# Designing a minibinder against a DUF4304 protein

The site on this DUF4304 domain-containing protein from Pseudomonadota mixes nonpolar side chains and exposed backbone with histidines, acids and bases. A binder has to cover that uneven surface while compensating the polar groups it pulls away from water.

Target sequence: MMVDSKLIKEALGAPLKDAGFKKKSDSWYWANDEVVLLVDLQKSQYGDQYYVNGGVALKSLGAAEFPKEHHCHIRFRLTAVVSEEESKQIESVFDLENKSLSDQRRKEKVSRLVRDVALPILQGCSSESGIAETVKSGRLAKAMVHKQVKDLAC

Starting binder, 64 residues: NSGFYSKEDLRVFAIINEAIWKKREELYEKGEADLIYDIGERLVAKYKKLKAEGKEFKIEEEDL

Computed backbone of the complex, before any changes:
């Protein structure tokens, strides 16, 4: 259990660190003048399944330096903001009961998903204008988005 | 595939978003903050099922 969780945290953390995220406790943070970006790794209550959750907190709305996920103004599970096909692929990779993946292959896929899927979405939300565009595109339709953030797209 | 939602889908997702946003502090104070995602997934699944059956979507107390 601990070894499996460590493998995923390492595979997740490497591309986040390369992108300038800093780990604090069980979360990874990145900030500029406008936003704080957050990544969490969540373990399922129902098995050896993991979820990647993302958050965006706007400094104009009073964001702390290291906001808690539930206080972010945009919150999403990664699978909720991608295609259904992509969602199934992500779920498969983060399911440690999936015996068709070796540890090395899983690490490579986790790191690639962070680089190619999670980071572009979060980095697209690194300014108020980028947030407005992302909301207008419908990508965040199934995300938890604060009303004041939705107002930026109007 | 998933890039475009109908106007009805977007309206329902906004209703779901409003409902689960109101729940967030309660769940956090109970140490259940991550259940918010499970509630959201459950509500989306309920909507898909009712839409397939030609029925209207409504959030009920037991859904939250």
């Amino acid at each position: 259990m601990m070894v499996d969780s460590k493998l995923i945290k390492e595979a997740l953390g490497a591309p986040l660190k390369d992108a300038g995220f800093k780990k604090k406790s069980d979360s990874w943070y990145w900030a500029n003048d406008e936003v704080v970006l957050l990544v969490d790794l969540q373990k399922s209550q129902y098995g050896d399944q993991y979820y990647v959750n993302g958050g965006v907190a706007l400094k104009s709305l009073g964001a702390a330096e290291f906001p808690k996920e539930h206080h972010c103004h945009i919150r999403f599970r990664l699978t909720a903001v991608v295609s259904e096909e992509e969602s199934k692929q992500i779920e498969s990779v983060f399911d440690l009961e999936n015996k068709s993946l070796s540890d090395q292959r899983r690490k490579e896929k986790v790191s690639r998903l962070v680089r190619d899927v999670a980071l572009p979405i979060l980095q697209g939300c690194s300014s108020e204008s980028g947030i407005a565009e992302t909301v207008k595109s419908g990508r965040l339709a199934k995300a938890m988005v604060h009303k004041q953030v939705k107002d930026l797209a109007c | 595939n998933s890039g475009f939602y109908s106007k009805e889908d977007l309206r329902v997702f906004a209703i779901i978003n409003e409902a689960i946003w109101k729940k967030r502090e309660e769940l956090y104070e109970k140490g259940e903050a991550d259940l918010i995602y499970d509630i959201g997934e459950r509500l989306v699944a309920k909507y898909k099922k009712l839409k397939a059956e030609g029925k209207e979507f409504k959030i009920e107390e037991e859904d939250l």

All structures and outcomes here come from computation, so they are plausible predictions that no experiment has checked. Each candidate makes one or more swaps in the binder and is compared with the reference, the best design up to that point.

## Helix 1 and the start of helix 2

Problem: What does N17R+W21R do, placing arginines a turn apart on helix 1?

Solution: Predicted binding is far weaker. In the reference, binder N17 hydrogen-bonds to the backbone of target V145, and binder W21 lies against target H73, M144, V145 and H146. The candidate cannot be placed reliably on the target. Long, charged side chains probably suit this patch poorly, though this pair alone cannot show which swap is responsible.

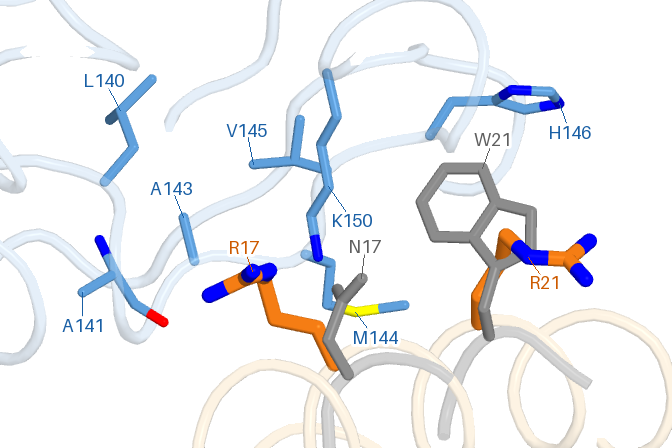
N17R+W21R overlaid on the reference pose near target M144, V145 and H146, with old side chains gray, new ones orange and target residues blue. The close-ups each come from a single predicted structure, whose polar contacts are dashed; some don't hold up in repeat predictions, and the text doesn't count them.

Problem: How does Y28E, farther along helix 1, affect the design?

Solution: Predicted affinity is much higher, and this candidate becomes the reference. The tyrosine rested against target K68 and H70, while the glutamate keeps only H70. Elsewhere, binder W21 gains a hydrogen bond to the backbone of target V145, and binder A33 meets target H70. An acid may suit this lysine- and histidine-bearing surface and let the binder settle better.

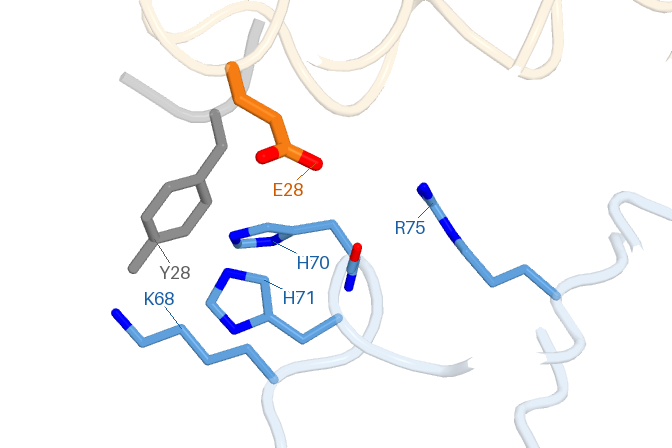
Y28E beside target K68, H70, H71 and R75.

Problem: What follows when D34Y trades an acid for an aromatic ring on helix 2?

Solution: The swap is predicted to weaken binding greatly. Both side chains touch target Q42, and tyrosine adds a hydrogen bond to target D40. These contacts do not explain the loss, but they show that an added hydrogen bond need not improve a design.

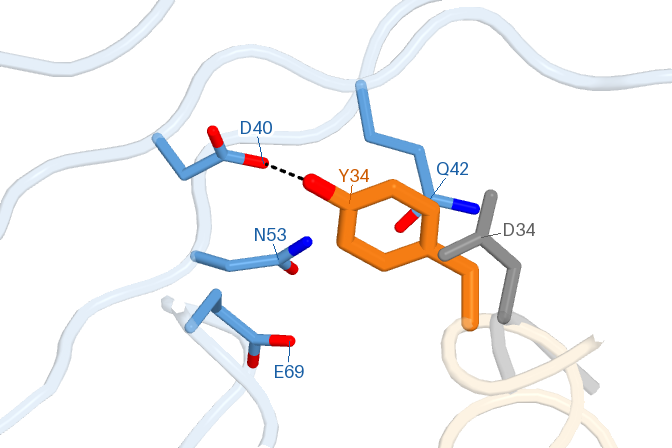
D34Y with target D40, Q42, N53 and E69.

Problem: What about the opposite exchange, ring for acid, with F13E on helix 1?

Solution: Predicted affinity is far lower. Binder F13 covers target A141 and K142, and with glutamate there the model finds no dependable binding arrangement. A carboxylate is probably a poor partner for the alanine methyl and the hydrocarbon stem of the lysine, despite the positive charge at its tip.

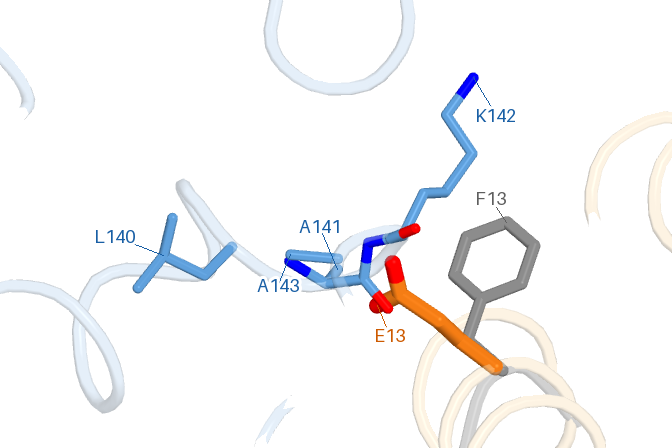
F13E overlaid on the reference pose near target L140, A141, K142 and A143.

Problem: How does E28L fare, making this helix 1 position nonpolar?

Solution: Predicted binding is much weaker, so E28 stays. Leucine still touches target H70, and binder R24 picks up a hydrogen bond to that residue's backbone. Since tyrosine and leucine both reach H70 yet trail glutamate, the advantage probably lies in charge or polarity.

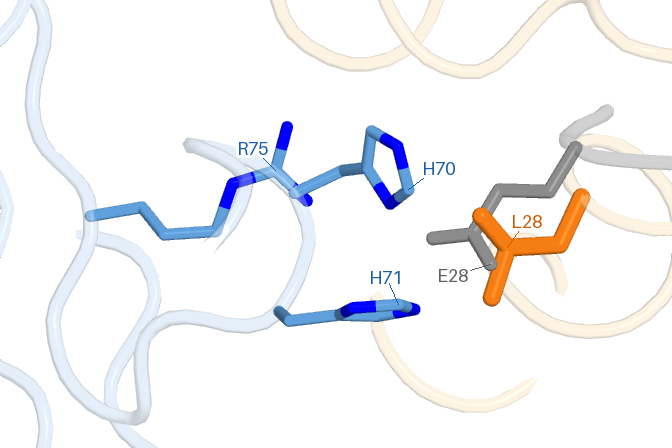
E28L beside target H70, H71 and R75.

Problem: What is the effect of F13Y, which adds a hydroxyl to the ring?

Solution: Predicted affinity is essentially unchanged, and the reference keeps F13. Tyrosine covers target A141 and K142 as phenylalanine does, while Y5 in the binder's opening loop gains contact with target K142. Together with F13E, this suggests that the ring supplies the useful surface and the hydroxyl is merely tolerated.

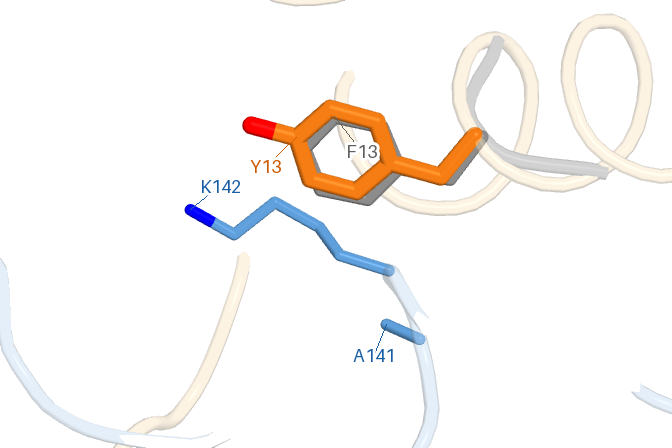
F13Y with target A141 and K142.

## The central faces of the two helices

Problem: What happens when Y37D puts a short acid on helix 2?

Solution: Predicted binding is weaker. Binder Y37 nestles among target N53, E69, R75, F76 and R77 and hydrogen-bonds to E69. Aspartate holds no lasting contact, and the binder sits differently. Although the target's arginines might attract an acid, this one appears too small to replace the ring.

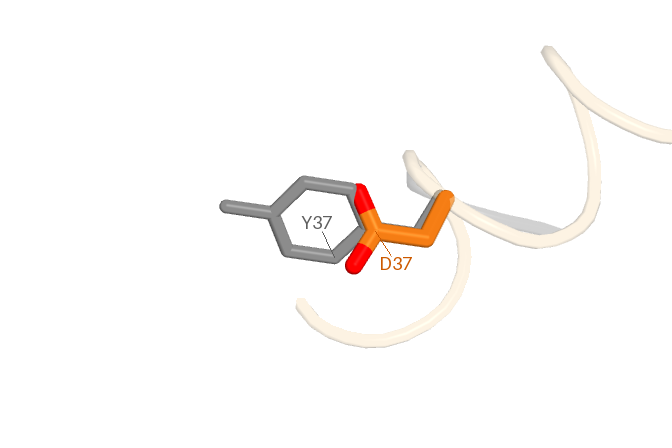
Y37D, with the old binder overlaid on the new pose and no target residues drawn.

Problem: How does W21R+Y37P, with a swap on each helix, compare with the reference?

Solution: Its predicted affinity is far lower. The candidate gives up both the tryptophan against target H73 and M144 to H146 and the tyrosine beside target R75 to R77, and no reliable complex emerges. Proline also lacks the backbone NH that a helix uses, but the effects cannot be separated here.

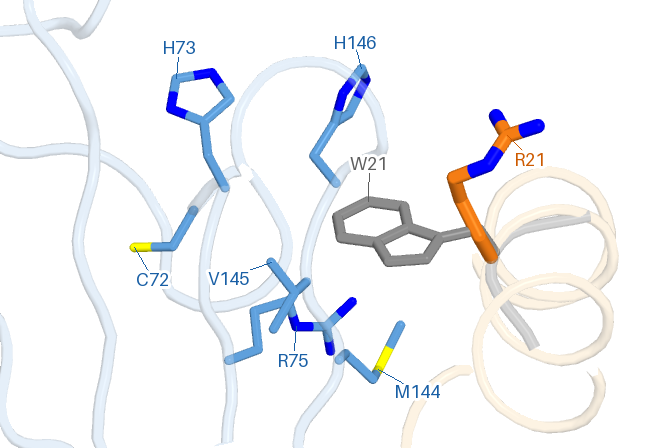
W21R from W21R+Y37P, overlaid on the reference pose near target H73, R75, M144, V145 and H146.

Problem: What does W21R do on its own?

Solution: It is predicted to weaken binding severely. Without the tryptophan's broad packing and its hydrogen bond to the backbone of target V145, the binder's placement becomes uncertain. Arginine can donate hydrogen bonds too, so the large, rigid indole is probably what is missed. This swap could account for both earlier pairs containing it, though that does not clear N17R or Y37P.

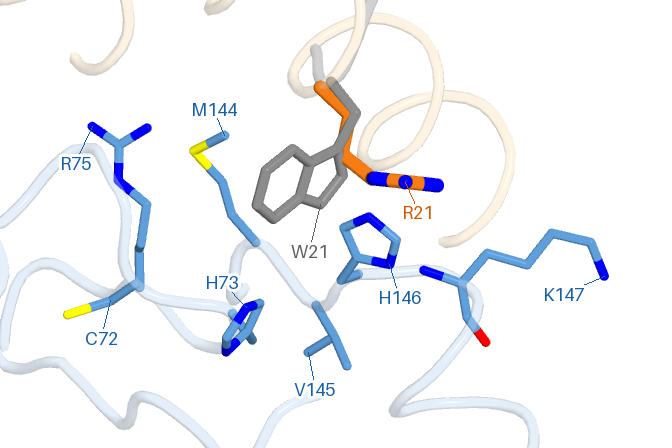
W21R overlaid on the reference pose near target H73, M144, V145, H146 and K147.

Problem: What comes of S2L+Y37R, which alters the opening loop and helix 2?

Solution: Predicted binding is far weaker. Binder S2 hydrogen-bonded to the backbone of target S137, whereas leucine finds no consistent partner. The binder shifts, and its new arginine only grazes target Q45. Repulsion from target R75 and R77 is plausible, but either swap may contribute.

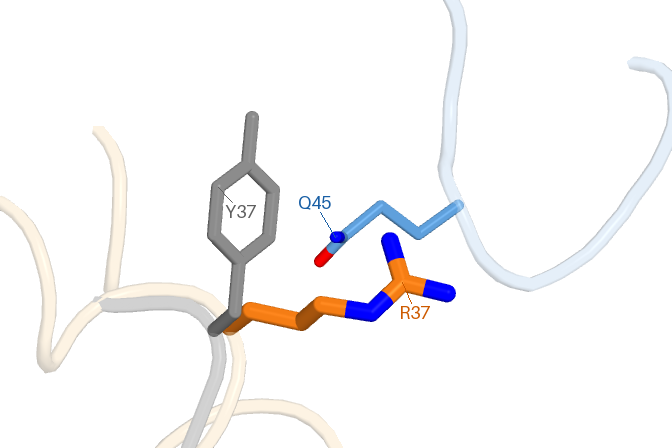
Y37R from S2L+Y37R near target Q45, with the old binder overlaid on the new pose.

Problem: How does Y37L behave, offering a branched nonpolar side chain?

Solution: Predicted affinity is much lower. The model no longer docks the binder with any certainty. Leucine has neither a flat ring to lie along target R75 to R77 nor a hydroxyl for target E69. The replacements tried suggest that this site favors tyrosine's combination of shape and polarity.

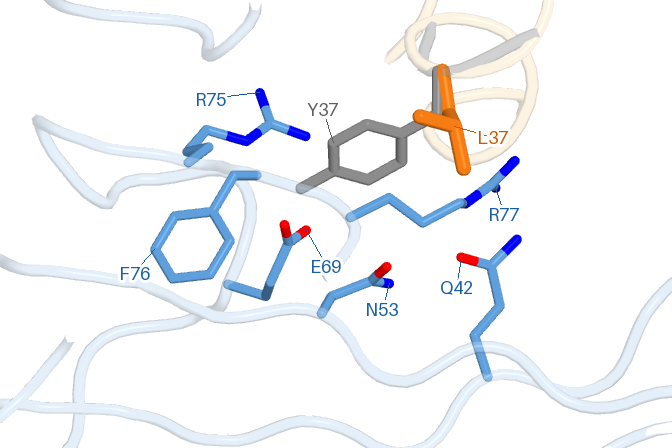
Y37L overlaid on the reference pose near target N53, E69, R75, F76 and R77.

## Around target K142, M144 and H70

Problem: What does K48F do, farther along helix 2?

Solution: The swap is predicted to weaken binding. Binder K48 forms a salt bridge with target E84, although it also lies near the positive target K142. Phenylalanine makes no stable contact, and binder Y5 moves from target A141 to pack and hydrogen-bond with K142. Losing the salt bridge may cost more than relieving the repulsion gains.

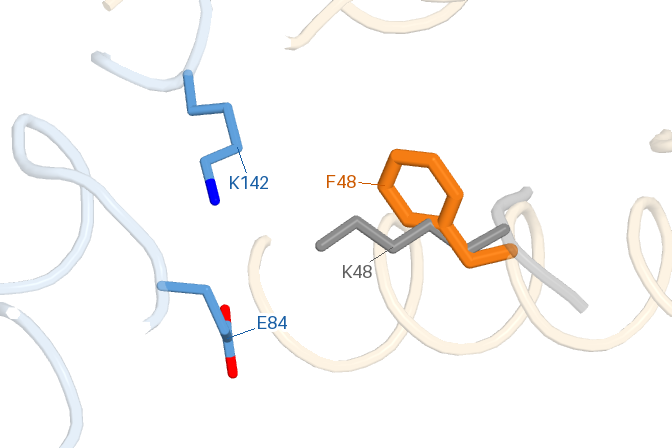
K48F with target E84 and K142.

Problem: What results from I20L, an exchange of isomers on helix 1?

Solution: Predicted binding is stronger, and L20 joins E28 in the reference. Both isomers rest against target M144, so the contacts alone do not explain the gain. Leucine generally favors a helix more than the beta-branched isoleucine does, and it may also fit the methionine better.

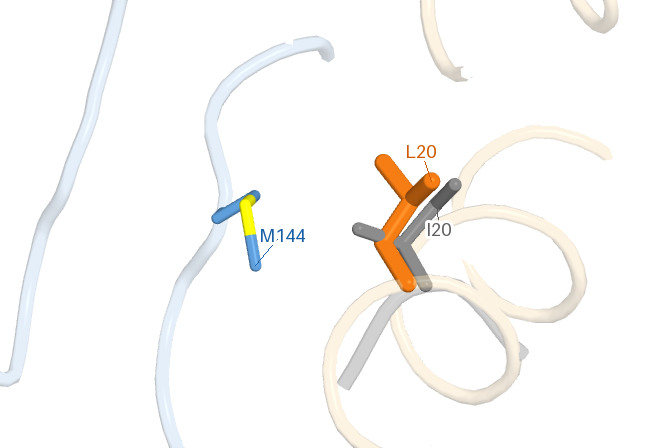
I20L beside target M144.

Problem: How does R24A+D34K fare, removing a positive charge on helix 1 and reversing a negative one on helix 2?

Solution: Predicted affinity is higher, and both swaps enter the reference. Binder R24 sat near the similarly charged target R75, while alanine only brushes target R75 and M144. Binder K34 keeps the packing against target Q42, loses a backbone hydrogen bond with it, and forms a salt bridge with target D40. Target R75 also gains packing from binder W21 and a backbone hydrogen bond from binder A33. Better charge matching is a likely reason, but neither swap can be credited alone.

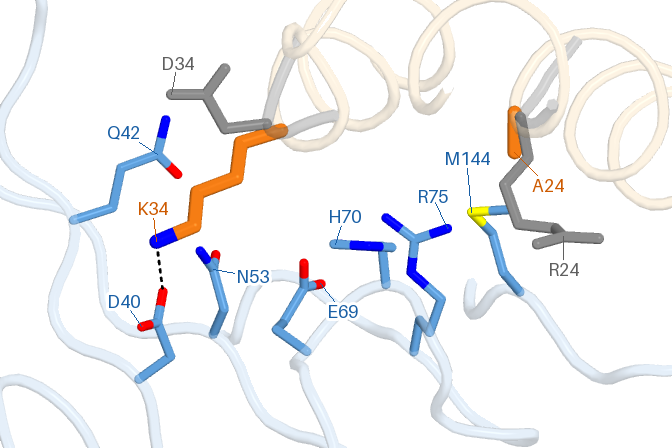
R24A+D34K with target D40, Q42, E69, R75 and M144.

Problem: What is the effect of N1Y+A33E, at the binder's amino terminus and on helix 2?

Solution: Predicted binding is about the same, so neither swap is kept. Tyrosine leans on target R139, which asparagine only skimmed. Glutamate preserves alanine's contact with target H70 and its backbone hydrogen bond to target R75. A bond made through the backbone may depend little on the side chain.

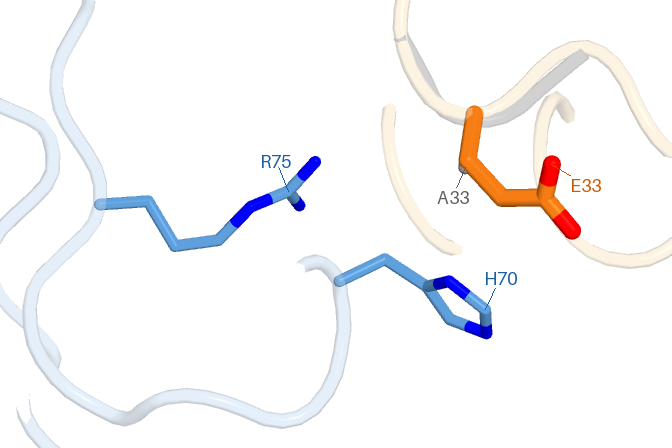
A33E from N1Y+A33E, beside target H70 and R75.

Problem: What happens with A24I+E28P, both on helix 1?

Solution: Predicted affinity is lower, and the reference stands. In this reference, binder E28 hydrogen-bonds to target H70 and H71, and proline keeps no such contact. Isoleucine only grazes target R75, which loses its packing with binder W21. A new salt bridge from binder K34 to target E69 and a hydrogen bond from binder Y37 to target R75 do not compensate. The lost histidine contacts and helix strain from proline are plausible causes, though isoleucine may share the blame.

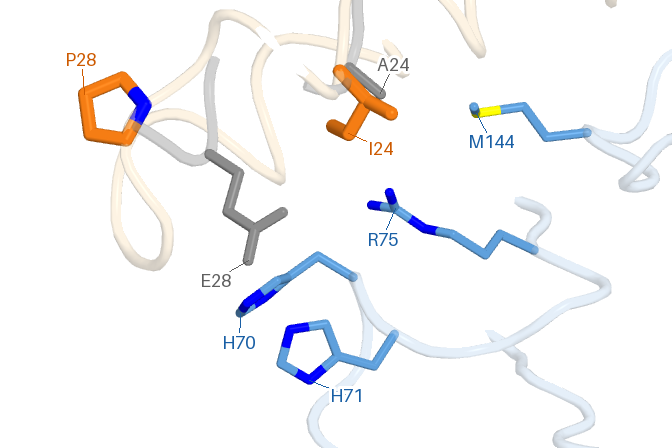
A24I+E28P with target H70, H71, R75 and M144.

## The whole interface

The best design of the series carries I20L+R24A+Y28E+D34K, and its predicted binding is far stronger than that of the start.

Final binder: NSGFYSKEDLRVFAIINEALWKKAEELEEKGEAKLIYDIGERLVAKYKKLKAEGKEFKIEEEDL

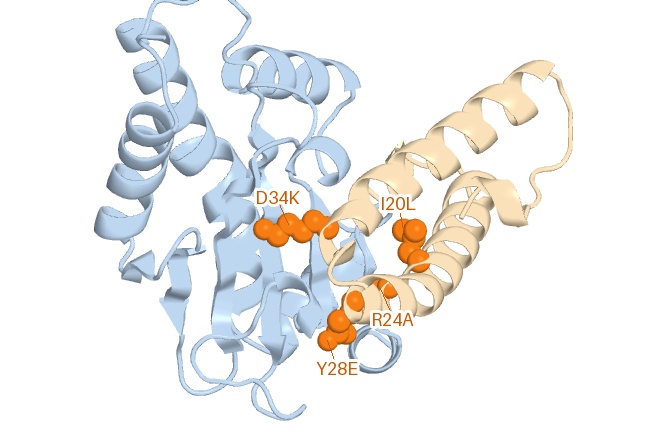
The final complex, with the target pale blue, the binder pale orange and side chains that differ from the start shown as orange spheres.

The predictions favor a binder anchored by aromatic residues: W21 against target H73 and M144 to H146, Y37 among target N53, E69 and R75 to R77, and phenylalanine or tyrosine at position 13 over target A141 and K142. At binder position 20, leucine is preferred to isoleucine against target M144.

Around these anchors, the predictions favor complementary polar groups: binder E28 by target H70 and H71, and binder K34 by target D40 in combination with a small A24 near target R75. Binder N17 hydrogen-bonds to the backbone of target V145, and binder D38 and E41 pair with target R77, though no candidate isolates their contributions. Lysine is preferred to phenalylanine at binder position 48, even though its salt bridge is absent from the final model.

The changes they disfavor are charged replacements for the anchors, leucine at 37, tyrosine or leucine at 28, and tyrosine at 34. Proline within either helix also looks unfavorable, although it appears only alongside other swaps.